# Fitting a nanobody to a Neisseriaceae periplasmic protein

A site that mixes nonpolar side chains with charges and exposed backbone poses a chemical problem: a binder must cover the oily surface without stranding polar groups away from water. The target here, a periplasmic protein from Neisseriaceae, presented such a site across its helices and loops.

Target sequence: MFNAKQRRFLRAAAVSGLLCGQPFLPAAALNIQDFQPNCDIRQLRLSREQYEELRSLRGEYKQAVERLNAQNRHSERARRDHLLRILSSSQFDERLAHRYIGERYETGLQFAEEELGIQYKFYQLLNPQQQRVWVQKCLT

Starting nanobody sequence: EVQLVESGGGLVQPGRSLTLSCAASGFTVSTAIMGWYRQAPGKQRELVAAIGFGETEYADSVKGRFTISRDNAKNSIYLQMNSLRPEDTALYYCAAWLLGAIVDYWGQGTQVTVSS

Predicted structure:
Amino acid sequence: MFNAKQRRFLRAAAVSGLLCGQPFLPAAALNIQDFQPNCDIRQLRLSREQYEELRSLRGEYKQAVERLNAQNRHSERARRDHLLRILSSSQFDERLAHRYIGERYETGLQFAEEELGIQYKFYQLLNPQQQRVWVQKCLT
Amino acid sequence: EVQLVESGGGLVQPGRSLTLSCAASGFTVSTAIMGWYRQAPGKQRELVAAIGFGETEYADSVKGRFTISRDNAKNSIYLQMNSLRPEDTALYYCAAWLLGAIVDYWGQGTQVTVSS
């Protein structure tokens, strides 16, 4: 029987093992580690019109995140059931395993496409000088 | 207008604990990637912890000692820092990524000093 402190320790140890080398792949197309620490859009001195477009893009992004979260909640049990079927089979079924892997990441791939499209729209709303500043401050 | 307000820094002895707080306004923390960076004197700013959509990430130097968490009702994130060491001395910043991996906003920072 484990007390609350022992259960928290066991959960922390499991999380540490899962974070080794990024065992959980995020759904995002871009990782925060792909950008420089000083990436701050206020340095771009956006116009009022550009801020209005950015607000619209943030709304699109928020809705994409809400869809991702809803889809992940909905599919999580199905993935667990599929995994159990694979593990309890008398033989390893490579086709079923491949389908399980594809379904596990399909929602994340859809979100990654939406995210990248939104990032493209953000880049395209910048003028050429702002684009150069953004690349210098955020990508290199 | 988006704002991030850090609090909870201070001077503490090695081995003690601190909790940093970051209150967000102008956006909903549940739809953002949120995180903590730190910058020690003479060093580059480094990611300490991040919390995204169902996952967390920690710098190797703080794993097992620090915990990031989110409270959607208070629209805030926290950094619980246990077993503090002198090398944890730094200015700690709250950060928000409102448009994917682009850091939109940084807080002003809160100083943590671990010294006897």

All structures and binding changes were computational predictions, and none was checked by measurement. Residues are numbered sequentially along each chain, without an antibody numbering scheme. Each nanobody mutant was compared with its parent, the best design up to that point, and its replacements were carried forward only where stated.

## CDR1 and the edge of CDR2

For binding to the target, I33→P with E55→R was predicted to be detrimental. In the parent, I33 had grazed target I32, and E55 had rested against target P26. The mutant could not be placed reliably. Proline may have distorted the CDR1 backbone, but its effect could not be separated from the charge reversal in CDR2.

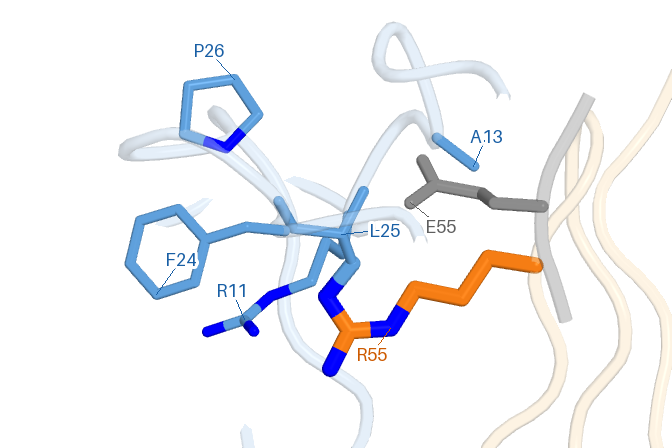
E55→R near target F24, L25 and P26, with the old side chain gray, the new one orange and target residues blue. Only one of the repeated predictions is pictured each time, with dashes for its possible hydrogen bonds; the description keeps to bonds found in a majority of the models.

With E55→N alone, the modelled complex seemed more tightly bound, and this mutant became the parent. The shorter, neutral asparagine gave up the contact with target P26 and found no lasting partner. Contacts therefore did not explain the gain, although removing a charge beside a nonpolar surface may have helped.

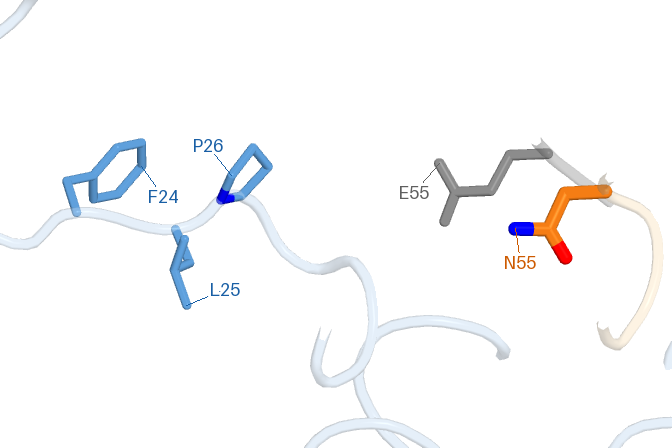
E55→N beside target F24, L25 and P26.

## CDR3 against the helices

Relative to the parent, L98→V with Y105→Q was predicted to strongly disfavor complex formation. Nanobody L98 had lain against target R58, while Y105 had brushed target Y51 and R58. No dependable pose emerged. Arginine offers a hydrocarbon stem for packing, which the smaller replacements perhaps covered poorly.

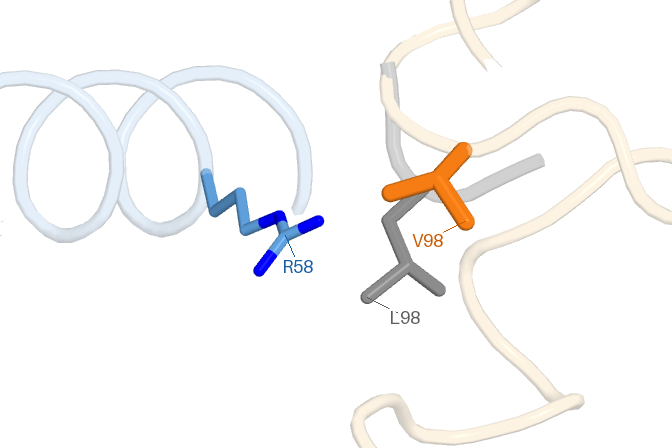
L98→V beside target R58.

What L99→G with A101→L did to computed binding was to reduce it greatly. Nanobody L99 had nestled among target L54, L57, R58 and F122, with a backbone hydrogen bond to target Q119, and A101 had met target L30 and F35. The mutant's placement was uncertain, but glycine plausibly emptied a hydrophobic pocket, while leucine may have crowded a neighboring space.

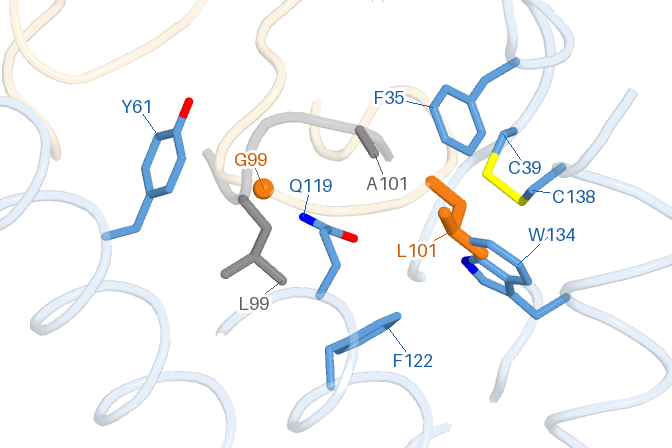
L99→G and A101→L laid onto the parent's pose, near target F35, Y61, Q119 and F122.

## The CDRs across the target's loops and helices

Per the model, E57→Q with W97→S probably boosted affinity, and both were carried forward. Nanobody E57 had hydrogen-bonded to target Q33. Glutamine, which donates as well as accepts hydrogen bonds, bonded to target N31 and the Q33 backbone and lay against target I32 and Q33. Serine lost the tryptophan's contact with target I32. The pose shifted, adding hydrogen bonds from the nanobody's S30 backbone to target N69 and from its V103 backbone to that of target C39. Neither replacement could be credited alone.

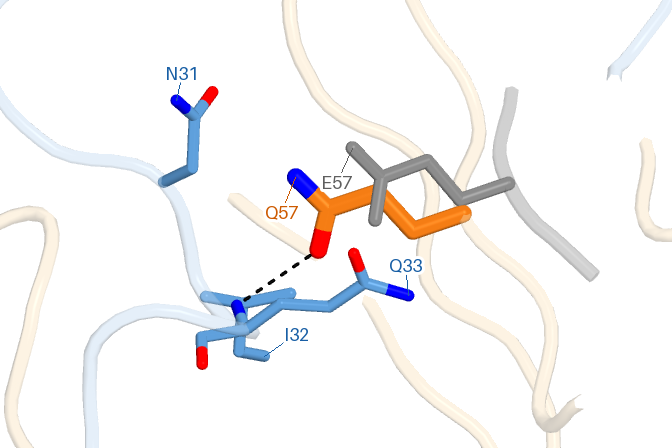
E57→Q beside target N31, I32 and Q33.

For predicted binding, T31→I with G100→Y was highly detrimental. Nanobody T31 had sat against target K62, V65 and E66, while G100 had lightly touched target L30, F35, Y61, E115 and Q119. The mutant had no reliable pose, and so enclosed a glycine may have left no room for tyrosine.

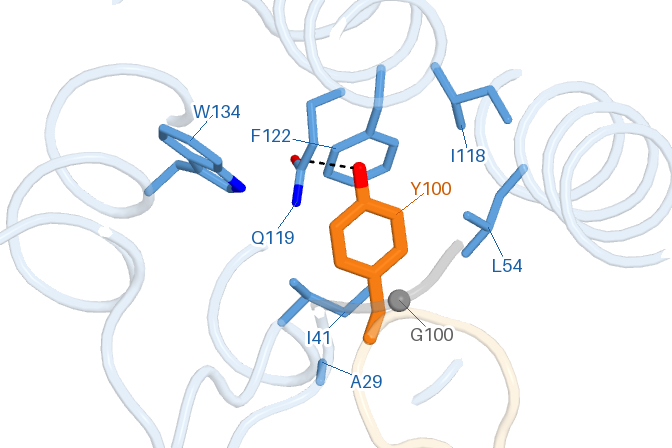
G100→Y with target L54, I118, Q119 and F122.

With N55→I and G100→Y, the modelled complex seemed much more loosely bound, and its geometry was again unresolved. Nanobody N55 had no steady contact to lose. Suspicion thus fell on the tyrosine shared with the previous mutant, although it was never tested alone.

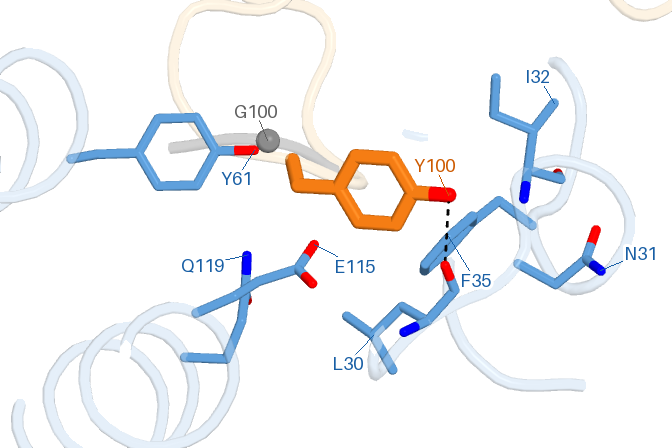
G100→Y with target L30, F35, Y61 and E115.

Relative to the parent, T31→S with F53→L seemed to strongly disfavor complex formation in the model. Nanobody F53 had spanned target Y61, V65, L68 and F111, of which leucine reached only V65 and F111. Serine merely skimmed target Y61 and K62, and the shifted pose lost the hydrogen bond to target N69. Shrinking both side chains probably left this helical face poorly covered.

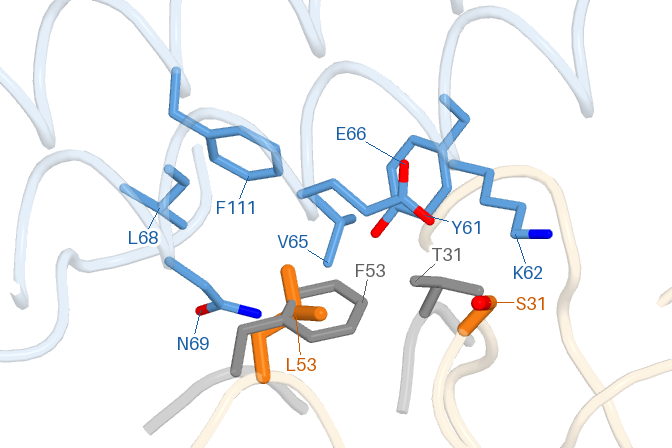
T31→S and F53→L near target Y61, K62, V65 and F111.

The predicted effect of Q57→F with Y105→N was to reduce binding. Phenylalanine still touched target Q33 but could not make glutamine's hydrogen bonds, a likely cost. Nanobody position 105 remained at the fringe of target R58. Some packing was gained elsewhere, but the backbone bond to target C39 disappeared.

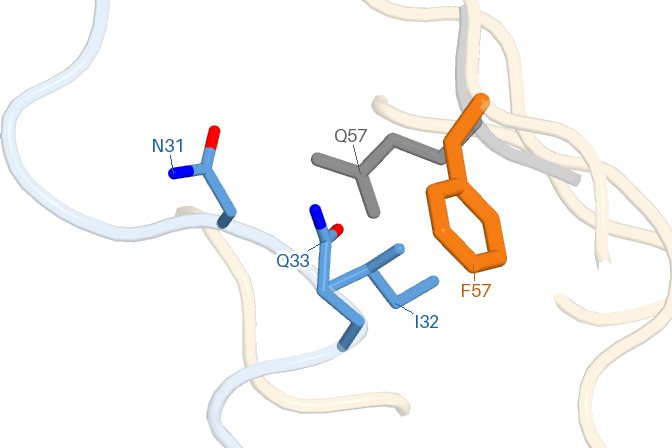
Q57→F beside target N31, I32 and Q33.

Per the model, L98→M probably lowered affinity. Both side chains leaned on target R58, and nanobody L47 even gained contact with target Q33, so the contacts did not explain the loss. The more flexible methionine may have cost more to immobilize.

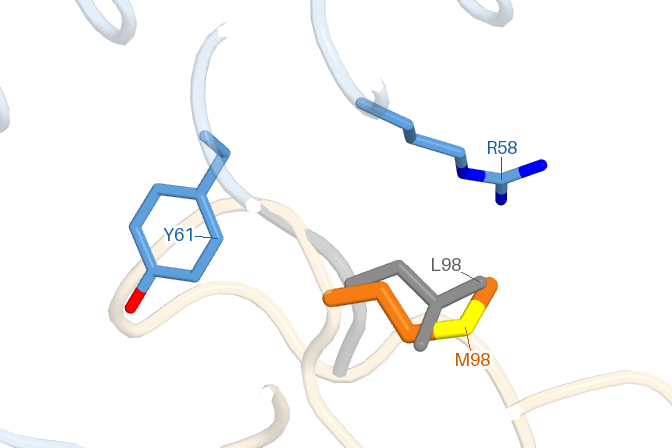
L98→M near target R58 and Y61.

For binding to the target, N55→R with Q57→E was computed to be highly detrimental. Arginine reached target L25 in a shifted pose, but glutamate only grazed target N31 and Q33, without glutamine's hydrogen bonds. This was consistent with a preference for neutral amides at these CDR2 positions.

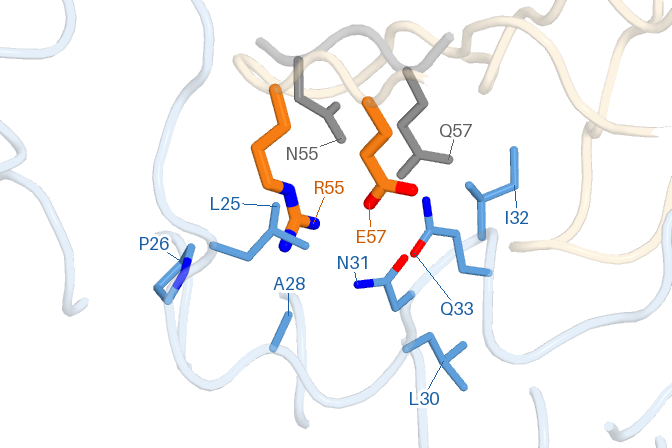
N55→R and Q57→E near target L25, N31 and Q33.

## The CDR3 tip and its surroundings

With A101→P, the modelled complex seemed about as tightly bound, and the parent was retained. Alanine had touched target F35, and proline reached target L30 and I32 as well. Extra contact evidently did not guarantee a net gain.

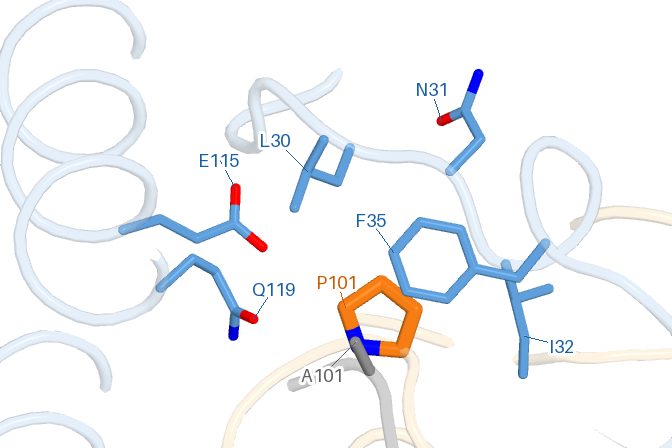
A101→P near target L30, I32 and F35.

Relative to the parent, F53→Y with D104→L was predicted to disfavor complex formation. Tyrosine kept only target V65 from the phenylalanine's patch. Leucine forfeited the aspartate's salt bridge to target R58 and, in a shifted pose, met target F35 and C39 and formed a backbone bond with target I41. The new contacts apparently did not repay the losses.

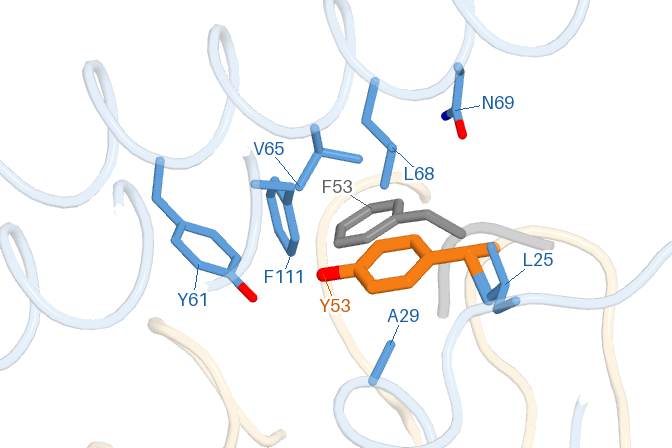
F53→Y near target Y61, V65, L68 and F111.

What I102→W did to expected binding was to reduce it. Isoleucine had fitted among target C39, D40, I41, F122 and C138, whereas tryptophan met target C39, Q119, F122 and W134. Its bulk probably forced the accompanying shift, which cost the hydrogen bond to target N69 and the packing of nanobody F53 against target L68.

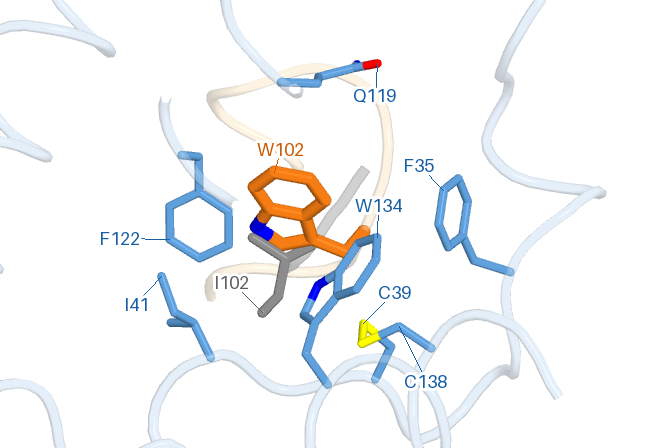
I102→W among target C39, Q119, F122 and W134.

Per the model, L99→V with G100→P probably boosted affinity, and this mutant became the parent. Valine kept target L54, L57 and R58 and exchanged target F122 for I118. Where glycine had made only glancing contact, proline settled against target Y61, E115, I118 and Q119, and the backbone bond to Q119 passed from nanobody position 99 to 100. The compact ring may have filled space and stiffened the loop, although its share of the gain was not isolated.

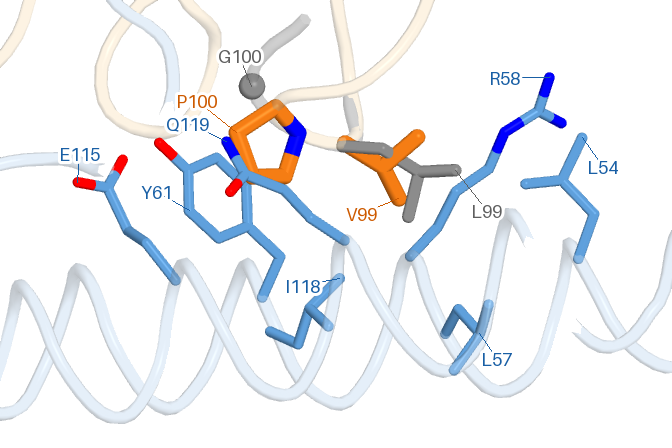
L99→V and G100→P among target L54, Y61, I118 and Q119.

For predicted binding, T31→V with G52→D was detrimental. Valine preserved threonine's contacts with target K62 and V65, while aspartate found no steady partner where glycine had brushed target I32. Nanobody L47 and Y58 lost their hold on target Q33, and V99 lost target I118. An unpaired charge may have disturbed CDR2, though the missing threonine hydroxyl could also have mattered.

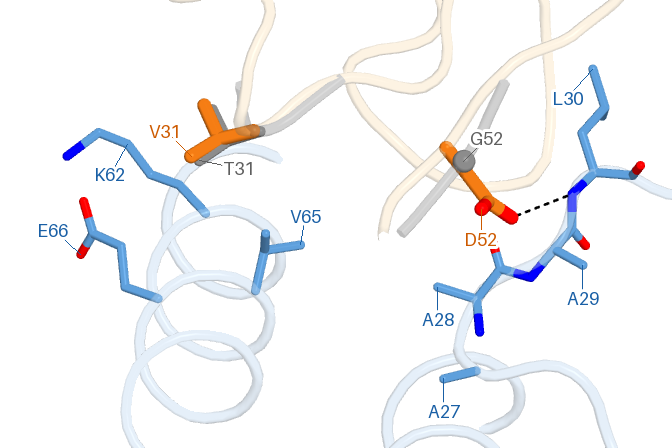
T31→V and G52→D with target L30, K62, V65 and E66.

## The interface as a whole

The best design carried E55→N, E57→Q, W97→S, L99→V and G100→P, and was predicted to bind far better than the starting nanobody.

Final sequence: EVQLVESGGGLVQPGRSLTLSCAASGFTVSTAIMGWYRQAPGKQRELVAAIGFGNTQYADSVKGRFTISRDNAKNSIYLQMNSLRPEDTALYYCAASLVPAIVDYWGQGTQVTVSS

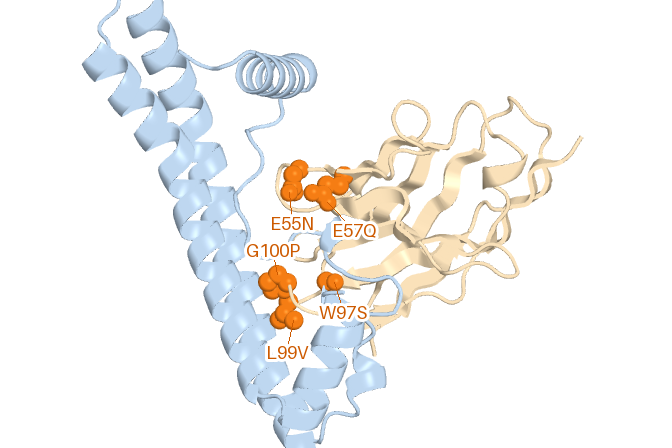
The final complex, with the target pale blue, the nanobody pale orange and side chains that differ from the start as orange spheres.

The predictions favored a compact, nonpolar CDR3 tip: V99 and P100 against the target helices, a small residue at 101, and I102 between target I41 and F122. Around it, nanobody V103 paired its backbone with target C39 and I41, while leucine at 98 and aspartate at 104 engaged target R58 through packing and charge. Elsewhere on the nanobody, the favored set included threonine at 31 and phenylalanine at 53 on the helical face, a hydrogen-bonding glutamine at 57 beside target Q33, and asparagine at 55 and serine at 97, neither of which needed a steady contact.

The predictions argued against large aromatics at nanobody positions 100 and 102 and methionine at 98. From paired replacements alone, they also cautioned against stripping the side chain at 99, shrinking 31 and 53, and placing charges at 52 or 57. Overall, they favored close fit and satisfied polar groups over added bulk.